# Reading a nanobody interface on a cupin protein

Target, a cupin domain-containing protein from Pseudomonadota: MGPEGGSARLLAGTSGPDMVELWRWEMHPGEVFTSLGHPHGTFELFHVEQGILELCVVDTVTTIGAGNAAVARTDSPHHYANRGDGLLIFTMTVAEPGSL

Starting nanobody: EVQVVESGGGLVQPGGSLRLSCAASGFSFSESYWRLGWYRQAPGNQHERVAIIFSDGSTYYPDSVKGRFTISRDNAKNTGYLQMNSLKSEDTAVYYCATRVVSPRGGYGYYWGQGTQVTVSS

The predicted pose of the binder on its target:
Amino acid sequence: MGPEGGSARLLAGTSGPDMVELWRWEMHPGEVFTSLGHPHGTFELFHVEQGILELCVVDTVTTIGAGNAAVARTDSPHHYANRGDGLLIFTMTVAEPGSL
Amino acid sequence: EVQVVESGGGLVQPGGSLRLSCAASGFSFSESYWRLGWYRQAPGNQHERVAIIFSDGSTYYPDSVKGRFTISRDNAKNTGYLQMNSLKSEDTAVYYCATRVVSPRGGYGYYWGQGTQVTVSS
């Protein structure tokens, strides 16, 4: 549960050696979720079902609207934000190399 | 901030048992979505995942430890555990706990402990 009632839920995950997880995110307007980064080589795929996702990795900002998808390497500080005025719903796949 | 700290490592003879603890802070096992894992690294090797527990209670073990290792948690103590039975010399490694979690204060990420040494030797 996020600061304003948003959520992220783990829907499914692999057992390894590569860890691949499927997450469902719901974020209310103004919410920001911040990460210091995932293990080296981790990347994330995004598909926005509703609303507009703002993804910032270090200094690179990407905006992803409903029906669109993106990929980003997320082993650096990053955050997800809802800068719109409606509910943001997206799915996210996290792919983490099995050997760290 | 989210933090995990391991304890319970030590020296044990082959066939012996140890229980490792992973004390968590900065999130609650009762109030967050989370995944807790135990990993190990022997000298000259990469990290190997040895047990995972998900917030819904489901678990995963690779074949190398299945039937010998059991991951569990105590929500009241906000602590995870790895019970290691029938230990073999091949289990000698530094054991780490790690969690991927969304915190109530808007944090999300992957958090490793500092590790605890397990040595299986006669």

The target's site includes an aromatic pocket around Trp23, Trp25 and Tyr80, a strand edge at Thr34, an acidic patch at Glu21 and Glu96, and a loop spanning Thr14 to Pro17. The nanobody meets it mainly through its binding loops, CDR1, CDR2 and CDR3.

Nothing here is measured: structures and binding outcomes alike are computed. Numbering is sequential along each chain, and residues are the binder's unless marked as the target's. Each trial mutates the parent, the best design so far, which is replaced only by a variant predicted to bind better.

## CDR3 and the neighboring loops

Trial 1. What does Tyr60His/Pro104Tyr/Gly106Lys do across CDR2 and CDR3?

Prediction: The variant is predicted to bind worse. In the parent, Tyr60 rests on target Ser15, Pro104 grazes the target's N-terminus, and Gly106 forms a backbone hydrogen bond with target Thr34. The variant cannot be placed reliably, and no single mutation can be blamed.

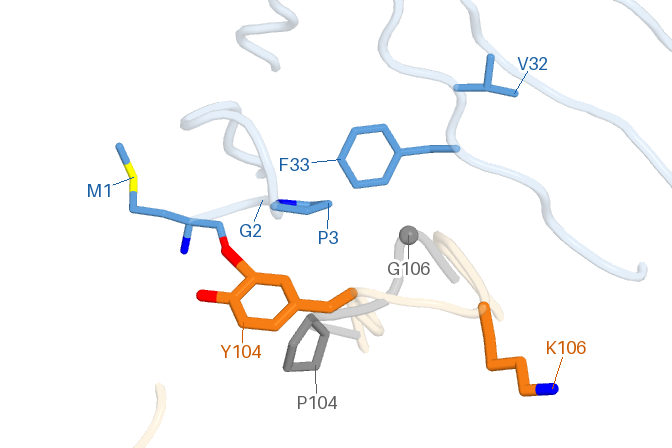
Pro104Tyr/Gly106Lys near target Met1, Pro3 and Phe33, with old side chains gray, new ones orange and target residues blue. Each close-up shows one of several predicted models, with close polar atoms joined by dashes; some don't hold up in repeat predictions, and the text doesn't count them.

Trial 2. How does Tyr108Glu fare in CDR3?

Prediction: It is predicted to bind more weakly. Tyr108 nestles among target Trp23, Trp25, His38, Tyr80 and Met92. Glutamate yields no dependable pose, probably because it replaces a broad ring with a charge that is costly to bury.

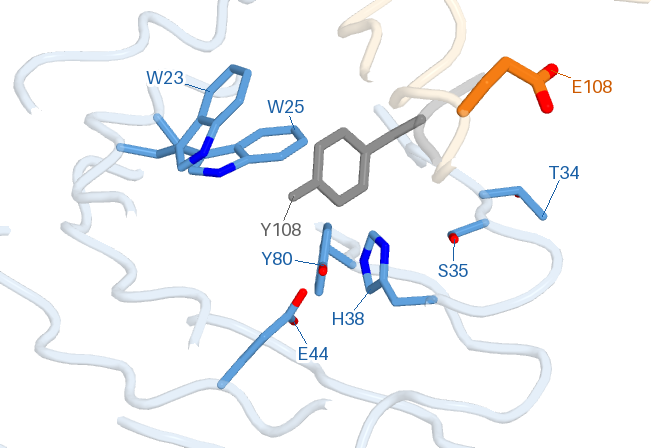
Tyr108Glu laid onto the parent's pose, among target Trp23, Trp25 and Tyr80.

Trial 3. What follows from Arg100Leu, also in CDR3?

Prediction: This design is predicted to bind worse. Arg100 forms salt bridges with target Glu21 and Glu96 and a hydrogen bond with target His38. Leucine's side chain can do neither, a likely explanation, although the variant's placement is uncertain.

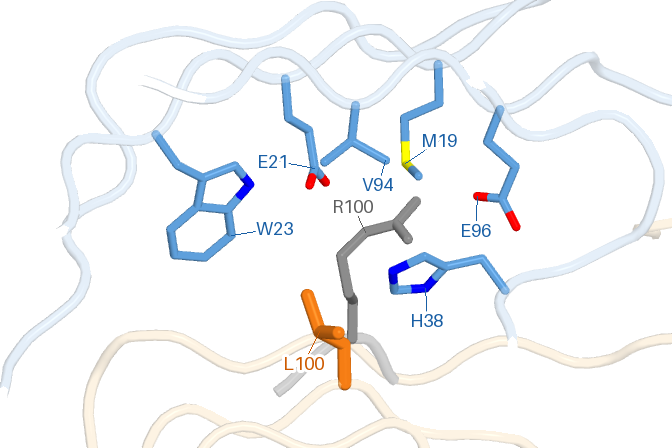
Arg100Leu beside target Glu21, His38 and Glu96.

Trial 4. What happens with Tyr33Asn/Gly107Phe, in CDR1 and CDR3?

Prediction: The pair is predicted to bind better and is carried forward. Tyr33 leans on target Arg9, whereas Asn33 only brushes target Ala8, Leu10 and Trp23. Phe107 packs against target Thr34, which glycine hardly reaches. Elsewhere, Ser32 gains a backbone hydrogen bond with target Leu10, and Phe54 meets target Gly13 and Glu21. Either mutation could be responsible.

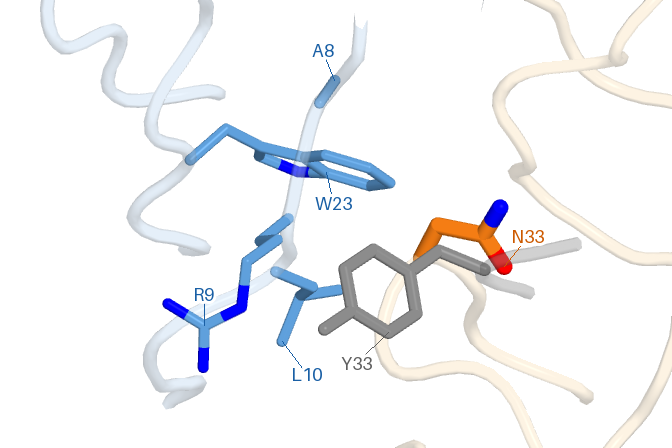
Tyr33Asn beside target Ala8, Arg9, Leu10 and Trp23.

Trial 5. How does Ser55Thr/Arg100Met, in CDR2 and CDR3, compare with the new parent?

Prediction: It is predicted to bind far more weakly. Ser55 merely skims target Leu10, while Arg100 pairs with the target's acidic patch. No trustworthy pose emerges. Methionine is long but neutral, so lost charge is a plausible cause, though Ser55Thr may contribute.

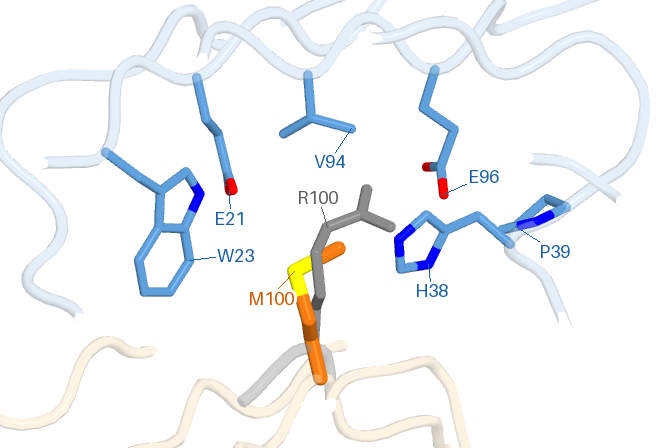
Arg100Met near target Glu21, Trp23 and Glu96.

Trial 6. What comes of revisiting CDR1 and CDR3 with Asn33Asp/Phe107Pro?

Prediction: The result is predicted to bind much worse. The parent's Asn33 lies lightly against target Leu10 and Trp23, and Phe107 covers target Thr34. Aspartate brings charge toward nonpolar groups, and proline removes the aromatic ring while constraining the backbone. Either might explain why the model finds no convincing arrangement.

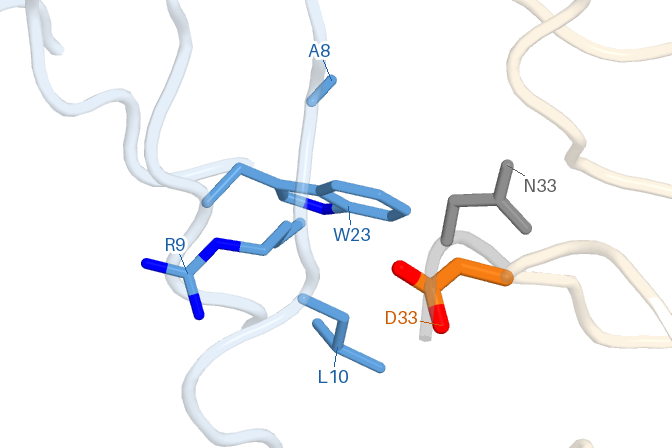
Asn33Asp beside target Arg9, Leu10 and Trp23.

## The strand edge and aromatic pocket

Trial 7. What does Gly106Pro do alone in CDR3?

Prediction: With proline, the nanobody is predicted to bind far worse. Gly106 pairs backbone to backbone with target Thr34. The variant has no clear pose; perhaps that pairing needs glycine's small size or its freedom to adopt unusual backbone angles.

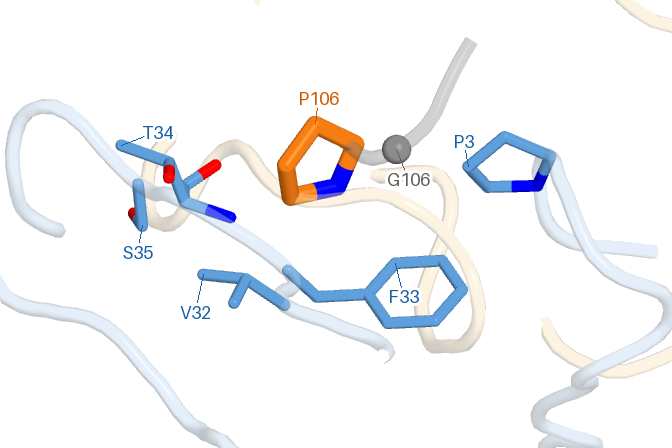
Gly106Pro laid onto the parent's pose, near target Phe33, Thr34 and Ser35.

Trial 8. And what of Ser55Thr/Gly106Asp?

Prediction: This variant is predicted to bind much more weakly. Ser55 has only a glancing contact with target Leu10, so suspicion falls on Gly106 at the target's strand edge. With paired mutations and no reliable placement, that remains an inference.

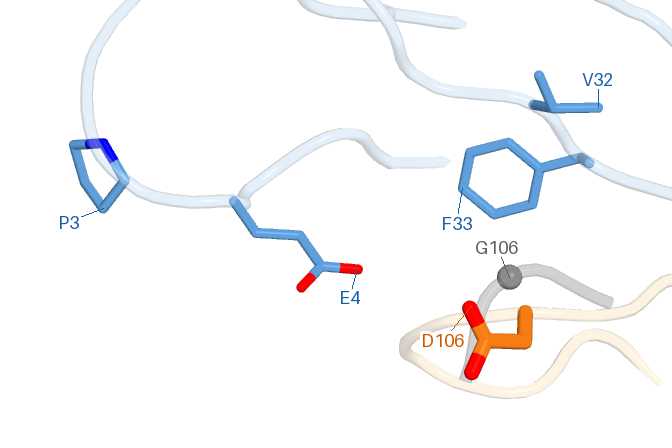
Gly106Asp near target Pro3, Glu4, Val32 and Phe33.

Trial 9. Where does Ser55Val/Tyr108Thr lead?

Prediction: It is predicted to bind far worse. Ser55 is peripheral, but Tyr108 fills the target's pocket and, in this parent, hydrogen-bonds to target Glu44. Threonine is probably too short to span that space, although the pose is unresolved and neither mutation is tested alone.

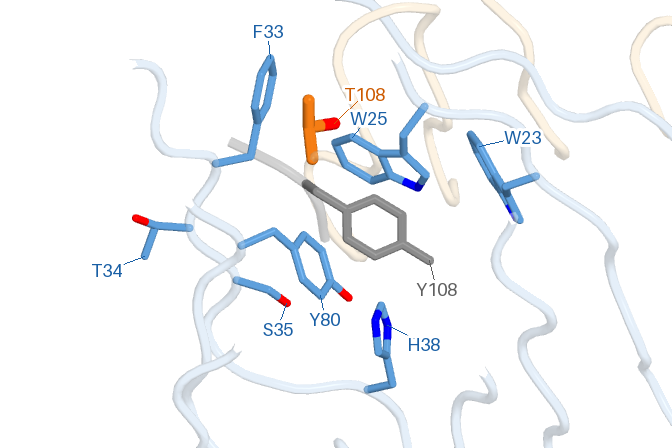
Tyr108Thr laid onto the parent's pose, among target Trp23, Trp25 and Tyr80.

## CDR2 and the target's Ser15 loop

Trial 10. What is the effect of Glu31Ser/Ile52Val/Ser58Arg, in CDR1 and CDR2?

Prediction: The design is predicted to bind more tightly and becomes the parent. Ser58 has no lasting contact, whereas the longer Arg58 hydrogen-bonds to target Ser15 and the backbone of target Gly13 and Thr14. Val52 keeps isoleucine's contact with target Met19, and position 31 stays unengaged. Asn33 also gains a hydrogen bond to the backbone of target Leu10. Arginine's reach is an appealing explanation, but the credit belongs to the set.

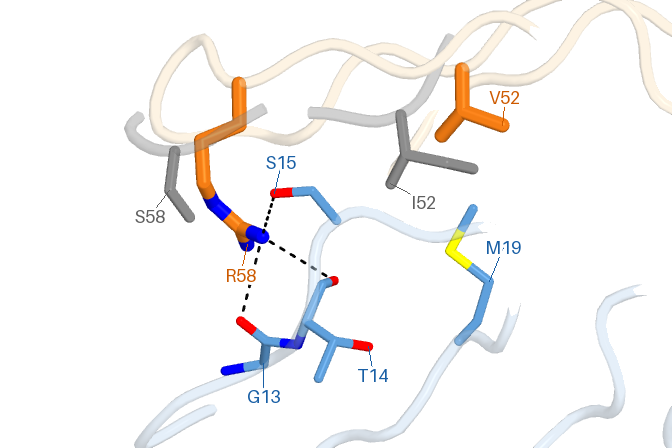
Ile52Val/Ser58Arg beside target Gly13, Thr14, Ser15 and Met19.

Trial 11. What happens when Tyr60Phe removes a hydroxyl from CDR2?

Prediction: The nanobody is predicted to bind far more weakly. Either ring lies against target Ser15, Gly16, Pro17 and Met19, so local contacts do not explain the drop. Farther away, Asn33 loses its hydrogen bond to target Leu10, and Phe107 leaves target Ser35.

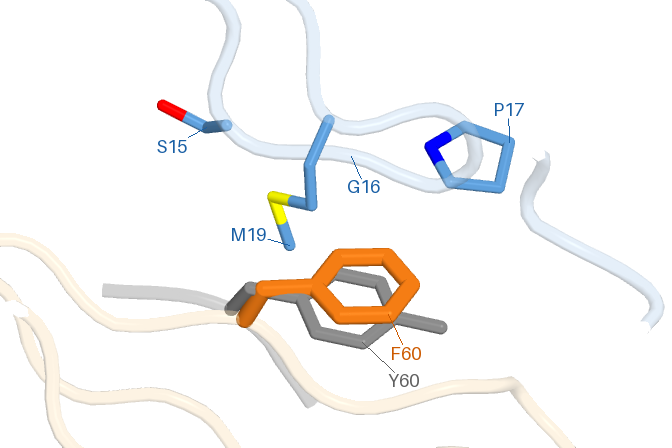
Tyr60Phe against target Ser15, Gly16, Pro17 and Met19.

## CDR3 along the strand and in the pocket

Trial 12. How does Phe54Val/Phe107Leu/Tyr108Asn fare across CDR2 and CDR3?

Prediction: It is predicted to bind much worse. In the parent, Phe54 touches target Ser15 and Met19, Phe107 lies along target Thr34 to Leu36, and Tyr108 occupies the pocket. The smaller replacements give no credible pose, plausibly because so much packing surface disappears together.

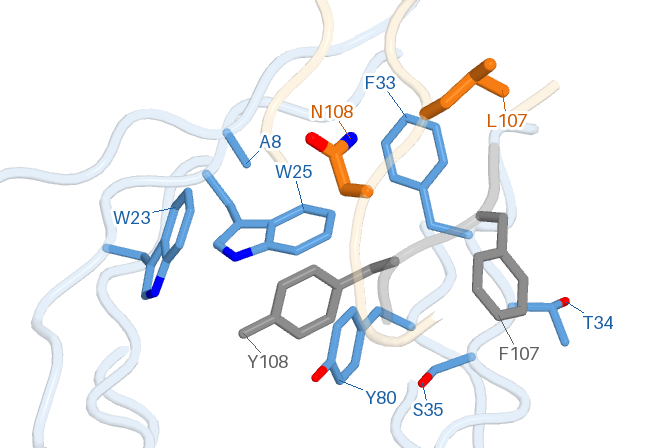
Phe107Leu/Tyr108Asn near target Trp23, Trp25, Thr34 and Tyr80.

Trial 13. What does Gly106Leu bring to CDR3?

Prediction: The leucine variant is predicted to bind far worse. The backbone bond to target Thr34 disappears, and Leu106 only grazes target Met1 and Ala8. The binder shifts, gaining contacts with target Pro39 and His40 while losing hydrogen bonds to target Leu10 and Gly13. Like the earlier replacements, this suggests a position suited to glycine.

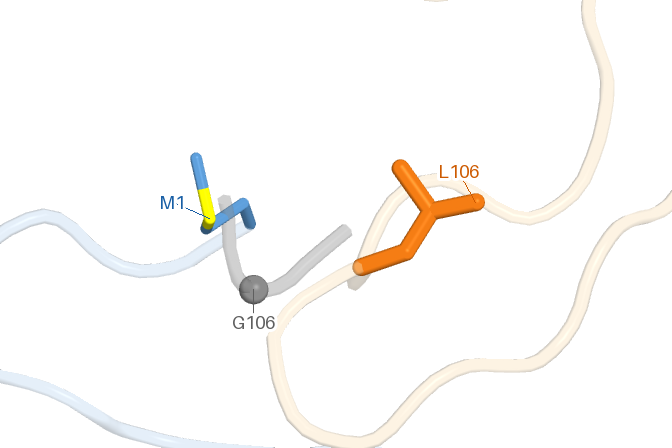
Gly106Leu near target Met1, with the parent laid onto the new pose.

Trial 14. What happens when Tyr108Phe removes a hydroxyl from CDR3?

Prediction: This design is predicted to bind better and takes over as parent. Phe108 keeps the packing against target Trp23, Trp25, His38, Tyr80 and Met92, and its backbone still bonds to target Thr34 and Ser35. Unchanged contacts leave the gain unexplained, but a preference for a nonpolar ring would also fit the glutamate, threonine and asparagine results.

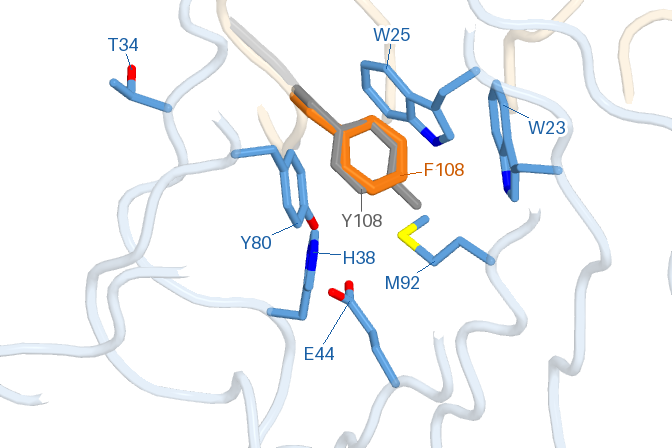
Tyr108Phe among target Trp23, Trp25, His38, Tyr80 and Met92.

## Position 60 and the wider interface

Trial 15. What results from Tyr60Arg/Arg100Lys/Pro104Asn, in CDR2 and CDR3?

Prediction: The combination is predicted to bind much more weakly. Arg60 retains target Ser15 but gives up target Gly16, Pro17 and Met19. Lys100 preserves the salt bridges, position 104 remains marginal, and Asn33 loses its hydrogen bonds to the target backbone. Reduced packing at position 60 may matter, but these mutations cannot be separated.

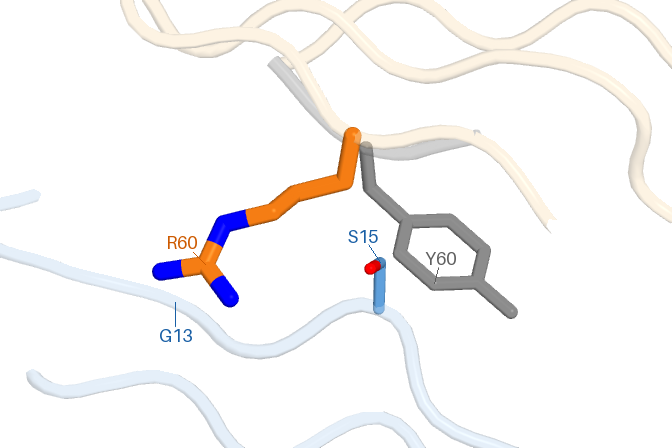
Tyr60Arg near target Gly13 and Ser15, with the parent laid onto the new pose.

Trial 16. What about Asn33Phe/Tyr60Val/Val102Met, a mutation in each CDR?

Prediction: It is predicted to bind far worse. Phe33 still touches target Trp23 but lacks asparagine's hydrogen bonds to the backbone of target Ala8 and Leu10. Val60 reaches only target Ser15, and Met102 trades target Trp23 for Trp25. Arg58 also lets go of the target backbone. Any of these changes could contribute.

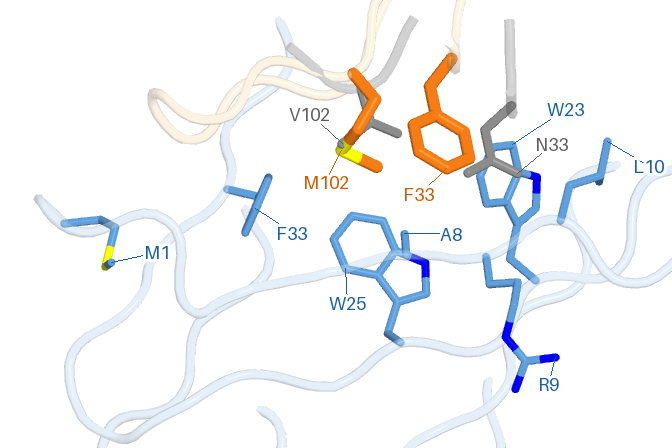
Asn33Phe/Val102Met near target Ala8, Leu10, Trp23 and Trp25.

Trial 17. How does Tyr60Thr fare alone in CDR2?

Prediction: With threonine, the design is predicted to bind far more weakly. Thr60 touches target Ser15 and hydrogen-bonds to its backbone, but no longer covers target Gly16, Pro17 or Met19. Asn33 and Arg58 lose contacts too. The new bond apparently cannot make up for tyrosine.

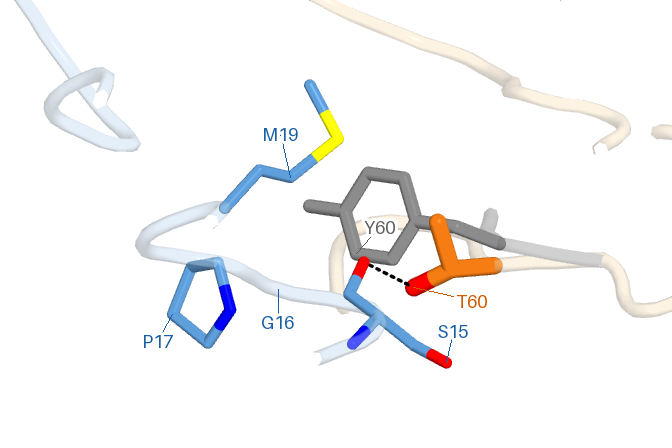
Tyr60Thr beside target Ser15, Gly16, Pro17 and Met19.

## The whole interface

The best design, from trial 14, carries Glu31Ser/Tyr33Asn/Ile52Val/Ser58Arg/Gly107Phe/Tyr108Phe. It is predicted to bind far better than the start, with moderate confidence in the modelled interface.

Final sequence: EVQVVESGGGLVQPGGSLRLSCAASGFSFSSSNWRLGWYRQAPGNQHERVAVIFSDGRTYYPDSVKGRFTISRDNAKNTGYLQMNSLKSEDTAVYYCATRVVSPRGFFGYYWGQGTQVTVSS

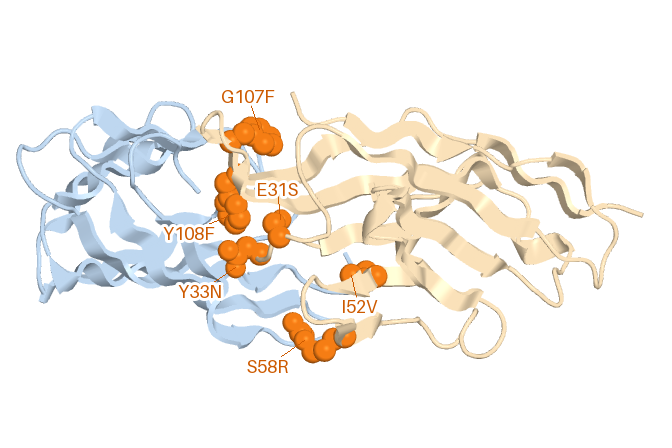
The final complex, with the target pale blue, the binder pale orange and mutated side chains as orange spheres.

The predictions favor an aromatic ring at binder position 108 in the target's pocket, phenylalanine over tyrosine. At position 60, against the target's Ser15 loop, they favor tyrosine specifically. They also favor Gly106 at the strand edge and positively charged Arg100, which joins Arg35 in pairing with target Glu21 and Glu96.

Around this core, Asn33 and Arg58 offer hydrogen bonds to the target backbone, and Phe107 covers target Thr34 to Leu36, though each is supported only in combination. The predictions argue against short or charged residues at 108, neutral ones at 100, and every replacement tried for Gly106 or Tyr60.